This page concerns guanylate kinase from Vampirovibrio; the sequence used here may be only one domain of it.

Target sequence: MDDPTAMNPTIPGRIYIITGPSGVGKGSLCQLLLEAEPRLRLSVSATSRIMRAGETDGVSYHFKTRPEFEAMIAHDQAQPDPILHELLEWAEYNGNYYGTPRQAVEETLSNGGDMLLEIETQGALQVKRKFEAACLLFIAPPSFEELERRLRVRGTEAEPDIENRLRLSRHEMTLQDQFDYVLVNENLKTCLQAIQAIIHQKQGAGVGG

Starting minibinder: MKLIPKITITAKLKNEKDAEEFAKDIAEFLKKPFQKDDSDSEYVVVVKMRRASGKKKNTYIIDFFIYKR

The predicted pose of the binder on its target:
Amino acid sequence: MDDPTAMNPTIPGRIYIITGPSGVGKGSLCQLLLEAEPRLRLSVSATSRIMRAGETDGVSYHFKTRPEFEAMIAHDQAQPDPILHELLEWAEYNGNYYGTPRQAVEETLSNGGDMLLEIETQGALQVKRKFEAACLLFIAPPSFEELERRLRVRGTEAEPDIENRLRLSRHEMTLQDQFDYVLVNENLKTCLQAIQAIIHQKQGAGVGG
Amino acid sequence: MKLIPKITITAKLKNEKDAEEFAKDIAEFLKKPFQKDDSDSEYVVVVKMRRASGKKKNTYIIDFFIYKR
């Protein structure tokens, strides 16, 4: 790589996956990372939910009807070769499907770009099984008590909904030992810098390395 | 004085040598912005590393602190 103006498309990029419980700051970290890391691209998810005002198809999400999304799932279930799958992972949340389109991820990686996925824990593990070089980052709160305090301070949700989110968060935290890195988000800027340090270490060691 | 809040990284690494190298690389990256902005001062990174208890041999818990001397 002696020419500073050349891209080297034969050195593929890496998938980075950020997950963690609701309220831990994942969205803010992802936004800041995209602003700070020029080789990092965000994966645009597919969803079966209806597009809302202010959203744009192909930018916010790839909006599918429920039958279209279910056809993608059925296609992949009938297809034995994963390289021909439409989705790298998918999940159902609150009555709607969400999934990661395979083609866009692989195109970005083959062009030497890095791909950021902000997805739930089950989906992260699905991607890791397909891409061993994927870097799994779990963002943890300083304590479960601090996570609970943050959720209750919002004051916009009824107690049963808060209890349900806390139950799900406890379960998600039991899965953190399946991740490559667990970072405690005590301070947003410091956590961002730690994630950047990991990314730069991986970029310096080469993809797949 | 401490320049950043503690950051804790739990990492899966093959062995203690790899963990020491990882911690060194992370520490140097974390220090760079401070050293660049104030080249006349000395910055020290304190790293506290331990293995996670239990069955997982390849899991290390690493705390990072940055101080200006």
């Amino acid at each position: 790589m002696d020419d500073p103006t050349a891209m080297n498309p034969t050195i593929p990029g890496r998938i980075y996956i950020i997950t963690g419980p609701s309220g831990v700051g994942k969205g803010s970290l992802c936004q800041l990372l995209l602003e700070a890391e020029p080789r990092l691209r965000l994966s645009v998810s597919a969803t079966s939910r209806i597009m809302r005002a202010g959203e744009t198809d192909g930018v916010s999400y790839h909006f599918k009807t429920r039958p279209e999304f279910e056809a993608m799932i059925a296609h992949d279930q009938a297809q034995p070769d994963p390289i021909l799958h439409e989705l790298l992972e998918w999940a159902e949340y609150n009555g709607n499907y969400y999934g990661t389109p395979r083609q866009a991820v692989e195109e970005t990686l083959s062009n030497g770009g890095d791909m950021l996925l902000e997805i739930e824990t089950q989906g992260a593990l699905q991607v890791k099984r397909k891409f061993e070089a994927a870097c799994l980052l779990f963002i943890a709160p300083p304590s479960f008590e601090e996570l609970e305090r943050r959720l209750r301070v919002r004051g916009t949700e009824a107690e049963p909904d808060i209890e349900n989110r806390l139950r799900l968060s406890r379960h998600e935290m039991t899965l953190q030992d399946q991740f490559d890195y667990v970072l405690v988000n005590e301070n947003l800027k410091t956590c961002l810098q730690a994630i950047q340090a990991i990314i730069h270490q991986k970029q310096g060691a080469g993809v797949g390395g | 004085m401490k320049l950043i809040p503690k950051i804790t990284i739990t990492a899966k690494l093959k062995n203690e040598k790899d963990a020491e190298e990882f911690a060194k690389d992370i520490a140097e990256f974390l220090k760079k912005p401070f050293q660049k902005d104030d080249s006349d001062s000395e910055y020290v990174v304190v790293v506290k590393m331990r293995r996670a208890s239990g069955k997982k041999k390849n899991t290390y818990i690493i705390d990072f602190f940055i101080y200006k001397r």

Every structure and every binding result below was calculated by a model, and none was measured in the lab.

## Step 1: Pro5 to Gly

Binding to the target after Pro5 to Gly was predicted to be improved, tentatively, so the edit was carried forward. Position 5 sits in the binder's first strand. There the proline ring had rested against the target's Asn187. Glycine has no side chain to do that, and it made only a slight contact with the target's Thr190. The contacts therefore don't explain the gain, since the edit removed more than it added. One possible reason lies within the binder: proline is rigid and lacks a backbone NH, which often suits a strand poorly.

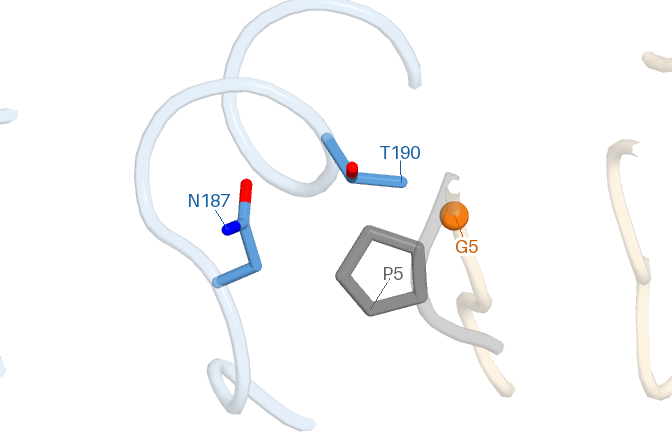
Close-up of Pro5 to Gly, with the old side chain in gray, the new residue in orange and the target's Asn187 and Thr190 in blue. Dashes in these pictures mark polar contacts in a single prediction; the discussion ignores those that don't recur across predictions.

## Step 2: Phe22 to Tyr

Consider Phe22 to Tyr, which was predicted to worsen binding by a wide margin; the current lead stayed as it was. Phe22 lies on the binder's first helix, and its ring had been in contact with the target's Tyr181, Ile198 and Gln201. Tyrosine kept Tyr181 and Gln201 but lost Ile198. Elsewhere, the binder's Lys12 lost its contacts with the target's Gln178 and Phe179. Tyrosine is phenylalanine plus a hydroxyl, so the likely problem was a polar group brought to a spot that had been filled by a purely greasy ring.

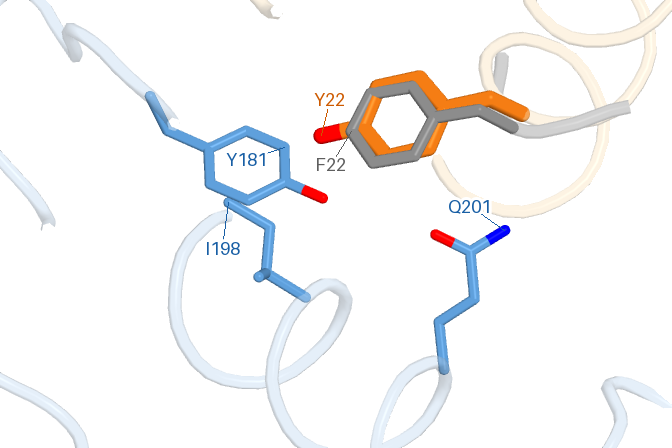
Close-up of Phe22 to Tyr, with the target's Tyr181, Ile198 and Gln201.

## Step 3: Phe34 to Tyr

With Phe34 to Tyr, binding of this binder to the target would probably be untouched, according to the model, and the edit was not kept. Phe34 is further along the same helix, where it made only a light contact with the target's Gln193. Tyrosine touched Gln193 just as lightly, along with Lys189 and Thr190. A side chain that contributes so little at the interface probably has little to lose or gain from one added hydroxyl.

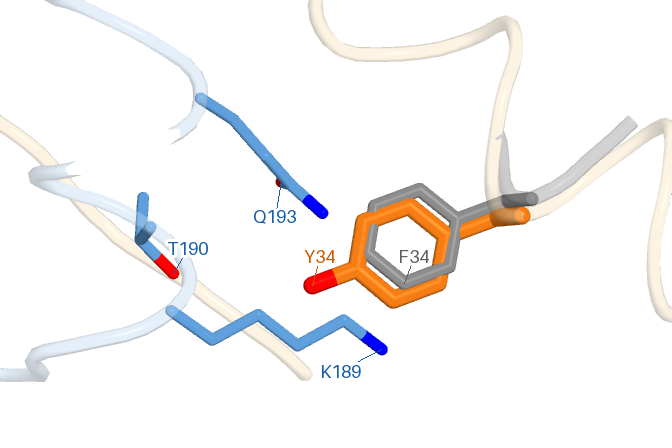
Close-up of Phe34 to Tyr, with the target's Lys189, Thr190 and Gln193.

## Step 4: Lys6 to Leu with Ile7 to Asp

Lys6 to Leu and Ile7 to Asp, made together, were predicted to weaken binding to the target severely, and the pair was dropped. Both positions are in the first strand. Lys6 had made slight contact with the target's Glu186 and Thr190, while Ile7 had been nestled against Thr190, Cys191 and Ala194. After the edits, the model could not place either new side chain with any certainty. A charged aspartate is a poor replacement for a greasy isoleucine in such a spot, which may account for much of the loss. Still, the two edits were never separated, and losing the lysine's positive charge near Glu186 could also have hurt.

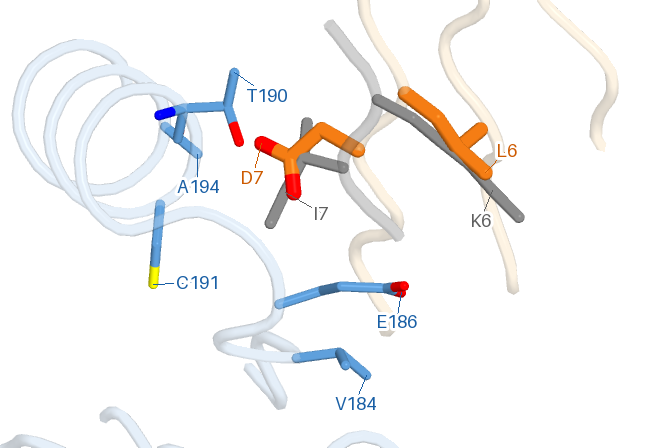
Close-up of Ile7 to Asp and Lys6 to Leu, with the target's Val184, Glu186, Thr190, Cys191 and Ala194.

## Step 5: Ile4 to Val with Pro33 to Ala

Once the variant with Ile4 to Val and Pro33 to Ala was considered, binding of the binder to the target was expected to increase relative to the current lead, and both edits were carried forward. Position 4, in the first strand, had no steady contact with the target before or after. Position 33, on the first helix, went from grazing the target's Gln193 as proline to resting firmly against it as alanine. The binder's Asp37 also gained a salt bridge with the target's Lys189, while Leu30 lost its contact with Ala194. Alanine suits a helix better than proline does, which may have helped this stretch settle, but the pair was tested only together, so neither edit can claim the gain.

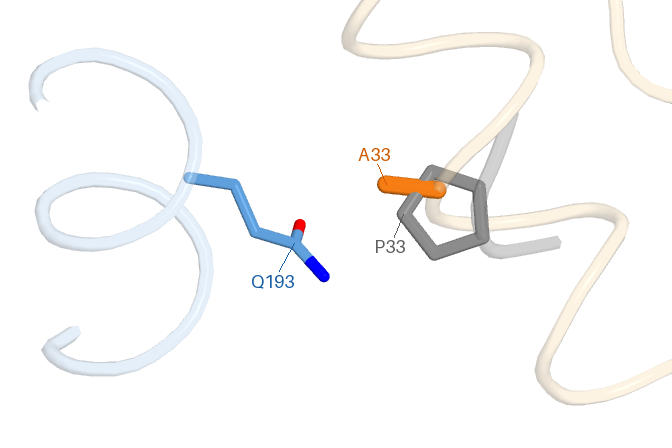
Close-up of Pro33 to Ala, with the target's Gln193.

## Step 6: Phe22 to Ile

Binding to the target after Phe22 to Ile was predicted to be reduced, and the current lead stayed in place. Isoleucine is as greasy as phenylalanine but smaller, and it has no ring. It held on to the target's Ile198 and Gln201 but no longer reached Tyr181. Other contacts went too: Ile7 with Ala194, Ile9 with Tyr181, and the hydrogen bond from the Lys12 side chain to the backbone of Asp177. Together with step 2, this suggests that position 22 needs both the bulk of an aromatic ring and a fully nonpolar surface.

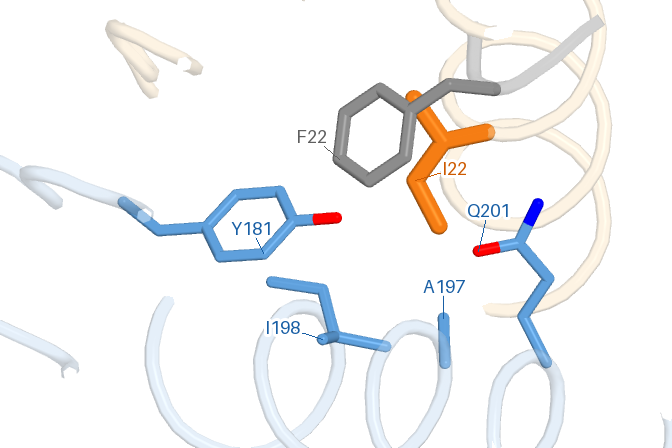
Close-up of Phe22 to Ile, with the target's Tyr181, Ala197, Ile198 and Gln201.

## Step 7: Ile7 to Leu with Leu13 to Asn

Consider Ile7 to Leu together with Leu13 to Asn, a pair predicted to worsen binding badly; it was not kept. Leu7 still met the target's Thr190 and Ala194 but lost Cys191. Leu13, in the loop after the strand, had lightly touched the target's Tyr181, and asparagine had no steady contact there. Phe29 picked up Gln193, while Lys12 lost Gln178 and Asp25 lost Gln201. Leucine is the same size as isoleucine but branches differently, so it may have fitted less snugly. Swapping a greasy leucine for a polar asparagine may have cost something as well, and the contacts cannot divide the blame.

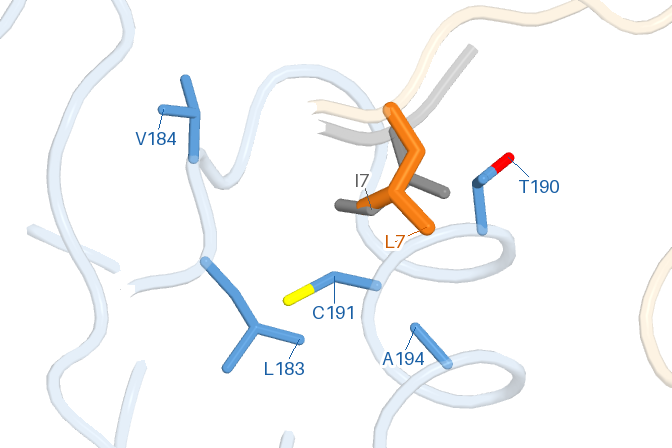
Close-up of Ile7 to Leu, with the target's Leu183, Val184, Thr190, Cys191 and Ala194.

## Step 8: Ile9 to Met

If Ile9 to Met were made, binding of this binder to the target would probably be unaffected, by the model's estimate, and the current lead was retained. Ile9, in the first strand, had lain against the target's Tyr181 and Leu183. The longer methionine left both and met Ile198 instead. Around it, the binder's Ile7 gained a contact with Leu183, and Thr10 gained one with Val182. One greasy side chain replaced another, and the new contacts may have roughly paid for the old.

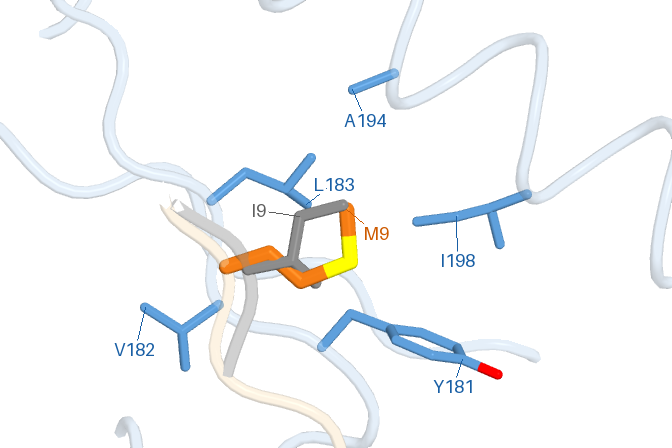
Close-up of Ile9 to Met, with the target's Tyr181, Val182, Leu183, Ala194 and Ile198.

## Step 9: Phe22 to Tyr, on the newer lead

Phe22 to Tyr, tried again now that positions 4 and 33 had changed, was predicted to weaken binding to the target, though not as drastically as in step 2. It was not kept. The contacts changed as they had before: tyrosine kept the target's Tyr181 and Gln201 and lost Ile198, and Lys12 again came away from Gln178 and Phe179. The same inference holds, that a hydroxyl is unwelcome here. The contacts don't show why the predicted penalty was smaller this time.

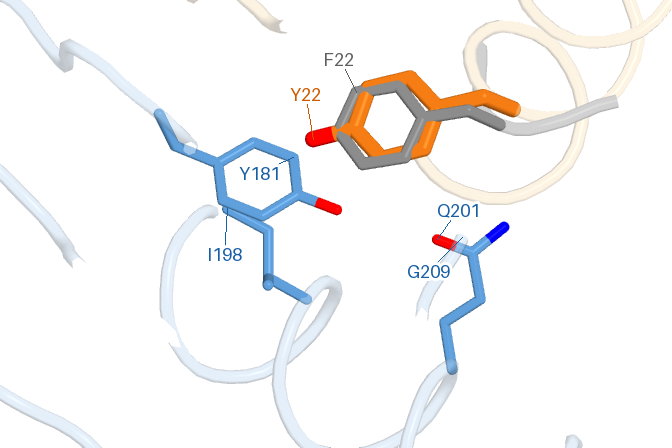
Close-up of Phe22 to Tyr on the newer lead, with the target's Tyr181, Ile198, Gln201 and Gly209.

## Step 10: Thr10 to Ser

Once the Thr10 to Ser variant was considered, binding of the binder to the target was expected to stay level with the current lead, which was kept. Position 10 is in the middle of the first strand, where its backbone hydrogen-bonds with the backbone of the target's Val182. That bond was the same with serine. The edit only trims a methyl group from the side chain, and since the listed contact belongs to the backbone, little was likely to change.

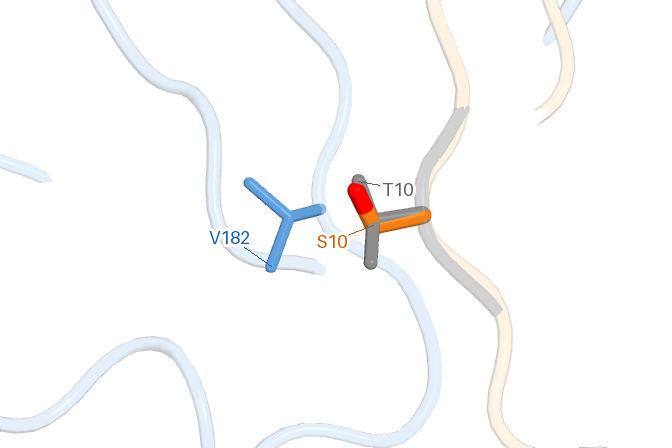
Close-up of Thr10 to Ser, with the target's Val182.

## Step 11: Lys12 to Arg

Binding to the target after Lys12 to Arg was predicted to be unchanged, tentatively, and the edit was not carried forward. Lys12, near the end of the first strand, had paired backbone to backbone with the target's Asp180, hydrogen-bonded through its side chain to the backbone of Asp177, and lain along Gln178 and Phe179. Arginine kept both hydrogen bonds but lost the contacts with Gln178 and Phe179. Both side chains are long and positively charged, which probably suits a stretch of the target containing two aspartates.

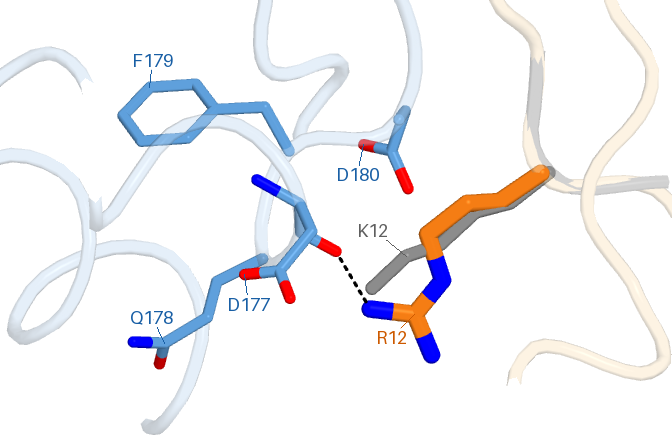
Close-up of Lys12 to Arg, with the target's Asp177, Gln178, Phe179 and Asp180.

## Step 12: Thr8 to Tyr

Consider Thr8 to Tyr, which was predicted to leave binding alone; the current lead stayed. Thr8, in the first strand, had paired through its backbone with the target's Val184 and rested against it too. Tyrosine did both. The binder's Lys6 gained a salt bridge with Glu186, while Ile9 lost Tyr181 and Lys56 lost its packing against Asp177. The large ring was evidently tolerated in the model, and the gains and losses around it may have cancelled out.

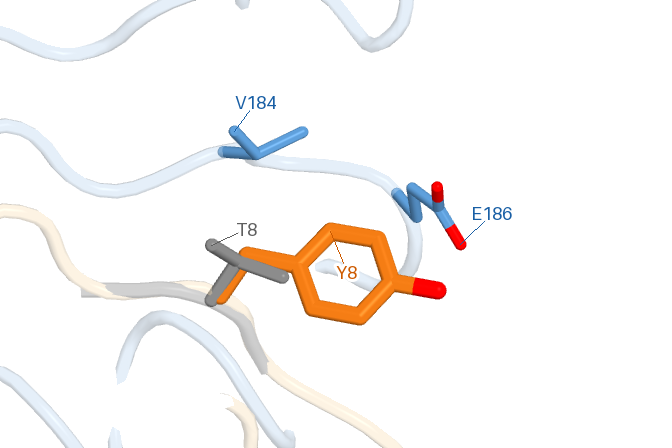
Close-up of Thr8 to Tyr, with the target's Val184 and Glu186.

## Step 13: Asp25 to Tyr

If Asp25 to Tyr were made, binding of this binder to the target would probably hold steady, in the model's view, and the edit was not kept. Asp25, on the first helix, had hydrogen-bonded to the target's Gln201 and rested against it. Tyrosine's side chain instead bonded to the backbone of Gln201 and added contact with Ala197. In exchange, Phe22 lost Gln201 and Ile26 lost Ile198. Tyrosine offers both a polar group and a broad ring, so it could plausibly replace what aspartate did, at some expense to its neighbors.

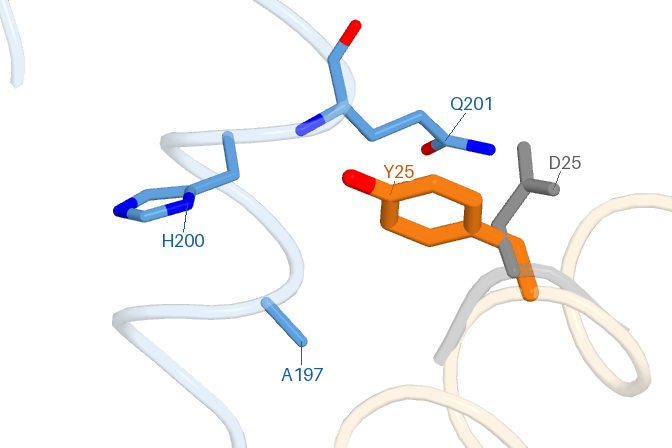
Close-up of Asp25 to Tyr, with the target's Ala197, His200 and Gln201.

## Step 14: Leu30 to Tyr

Leu30 to Tyr was predicted to leave binding to the target unchanged, and the current lead was kept. Leu30, on the first helix, had lain against the target's Gln193. Tyrosine did more: it touched Thr190, Gln193 and Ala194, and its side chain hydrogen-bonded to the backbone of Thr190 and Ala194. Phe29 also gained Gln193, and Ile7 gained Leu183. Against that, Ile7 lost Ala194, Ile9 lost Tyr181 and Ala33 lost Gln193. The new polar contacts may simply have been offset by the greasy ones given up nearby.

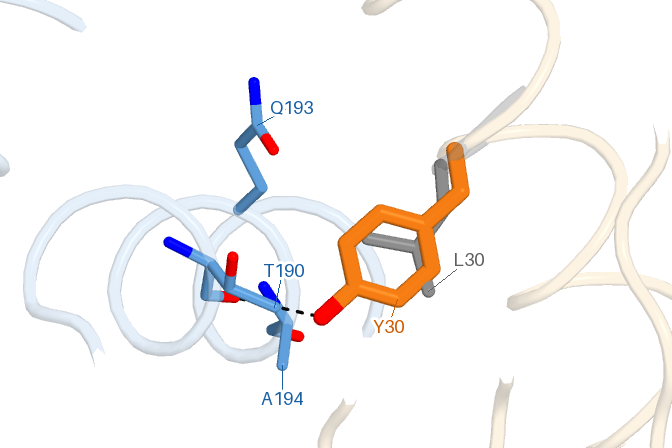
Close-up of Leu30 to Tyr, with the target's Thr190, Gln193 and Ala194.

## Step 15: Lys12 to Arg with Asp25 to Lys

Once the variant with Lys12 to Arg and Asp25 to Lys was considered, binding of the binder to the target was expected to stay level with the current lead, and neither edit was adopted. Arg12 kept its backbone pairing with the target's Asp180 but this time lost the side-chain bond to Asp177, as well as Gln178 and Phe179. Lys25 still rested against Gln201, without aspartate's hydrogen bond. Reversing the charge at position 25 had little predicted effect, perhaps because its partner, glutamine, is neutral.

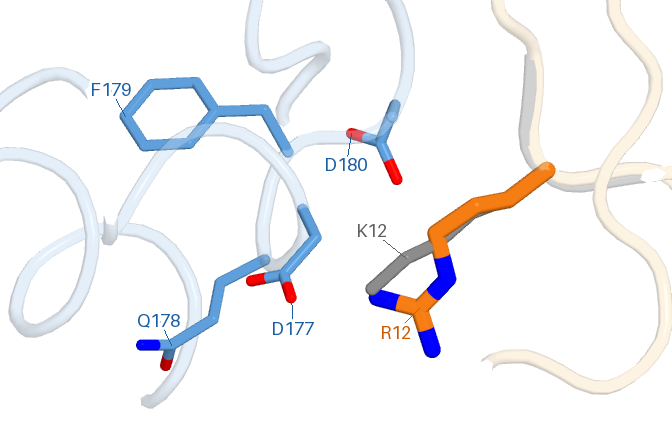
Close-up of Lys12 to Arg, with the target's Asp177, Gln178, Phe179 and Asp180.

## Where the design ended up

The best design was the one from step 5, carrying Ile4 to Val, Pro5 to Gly and Pro33 to Ala. It was predicted to bind better than the start.

Final design: MKLVGKITITAKLKNEKDAEEFAKDIAEFLKKAFQKDDSDSEYVVVVKMRRASGKKKNTYIIDFFIYKR

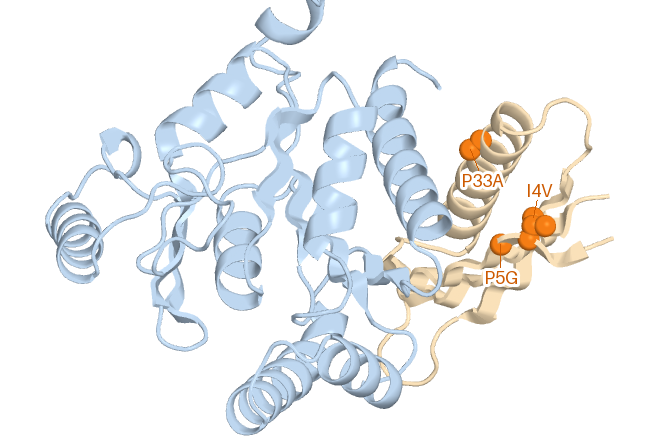
The whole final complex, with the target in pale blue, the binder in pale orange and the side chains that differ from the start as orange spheres.

## What this target wants from a binder

The predictions favor a binder that pairs a strand with the target's Asp180 to Val184 stretch and lays a helix against the target's helix from about Gln193 to Gln201. In the strand, the backbones of positions 8, 10 and 12 do the pairing, and the side chains tried at 8 and 10 mattered little.

Position 22 has the clearest demand: a large, nonpolar aromatic ring. Both a hydroxyl and a smaller side chain were predicted to cost binding. Position 7 appears to want isoleucine against Thr190, Cys191 and Ala194, though both losses there came with a second edit. Position 9 accepted another greasy side chain, and position 12 accepted either long, positively charged one.

Positions 25, 30 and 34 look open to change. Phe29, Ile26 and Lys56 also touch the target, but were never tested. The predictions advise against a proline at position 5 and, less certainly, at 33, where its removal was paired with the change at 4. They also advise against putting polar or charged groups into the greasy contacts around Ile198 and, with the same doubt about paired edits, Cys191 and Ala194.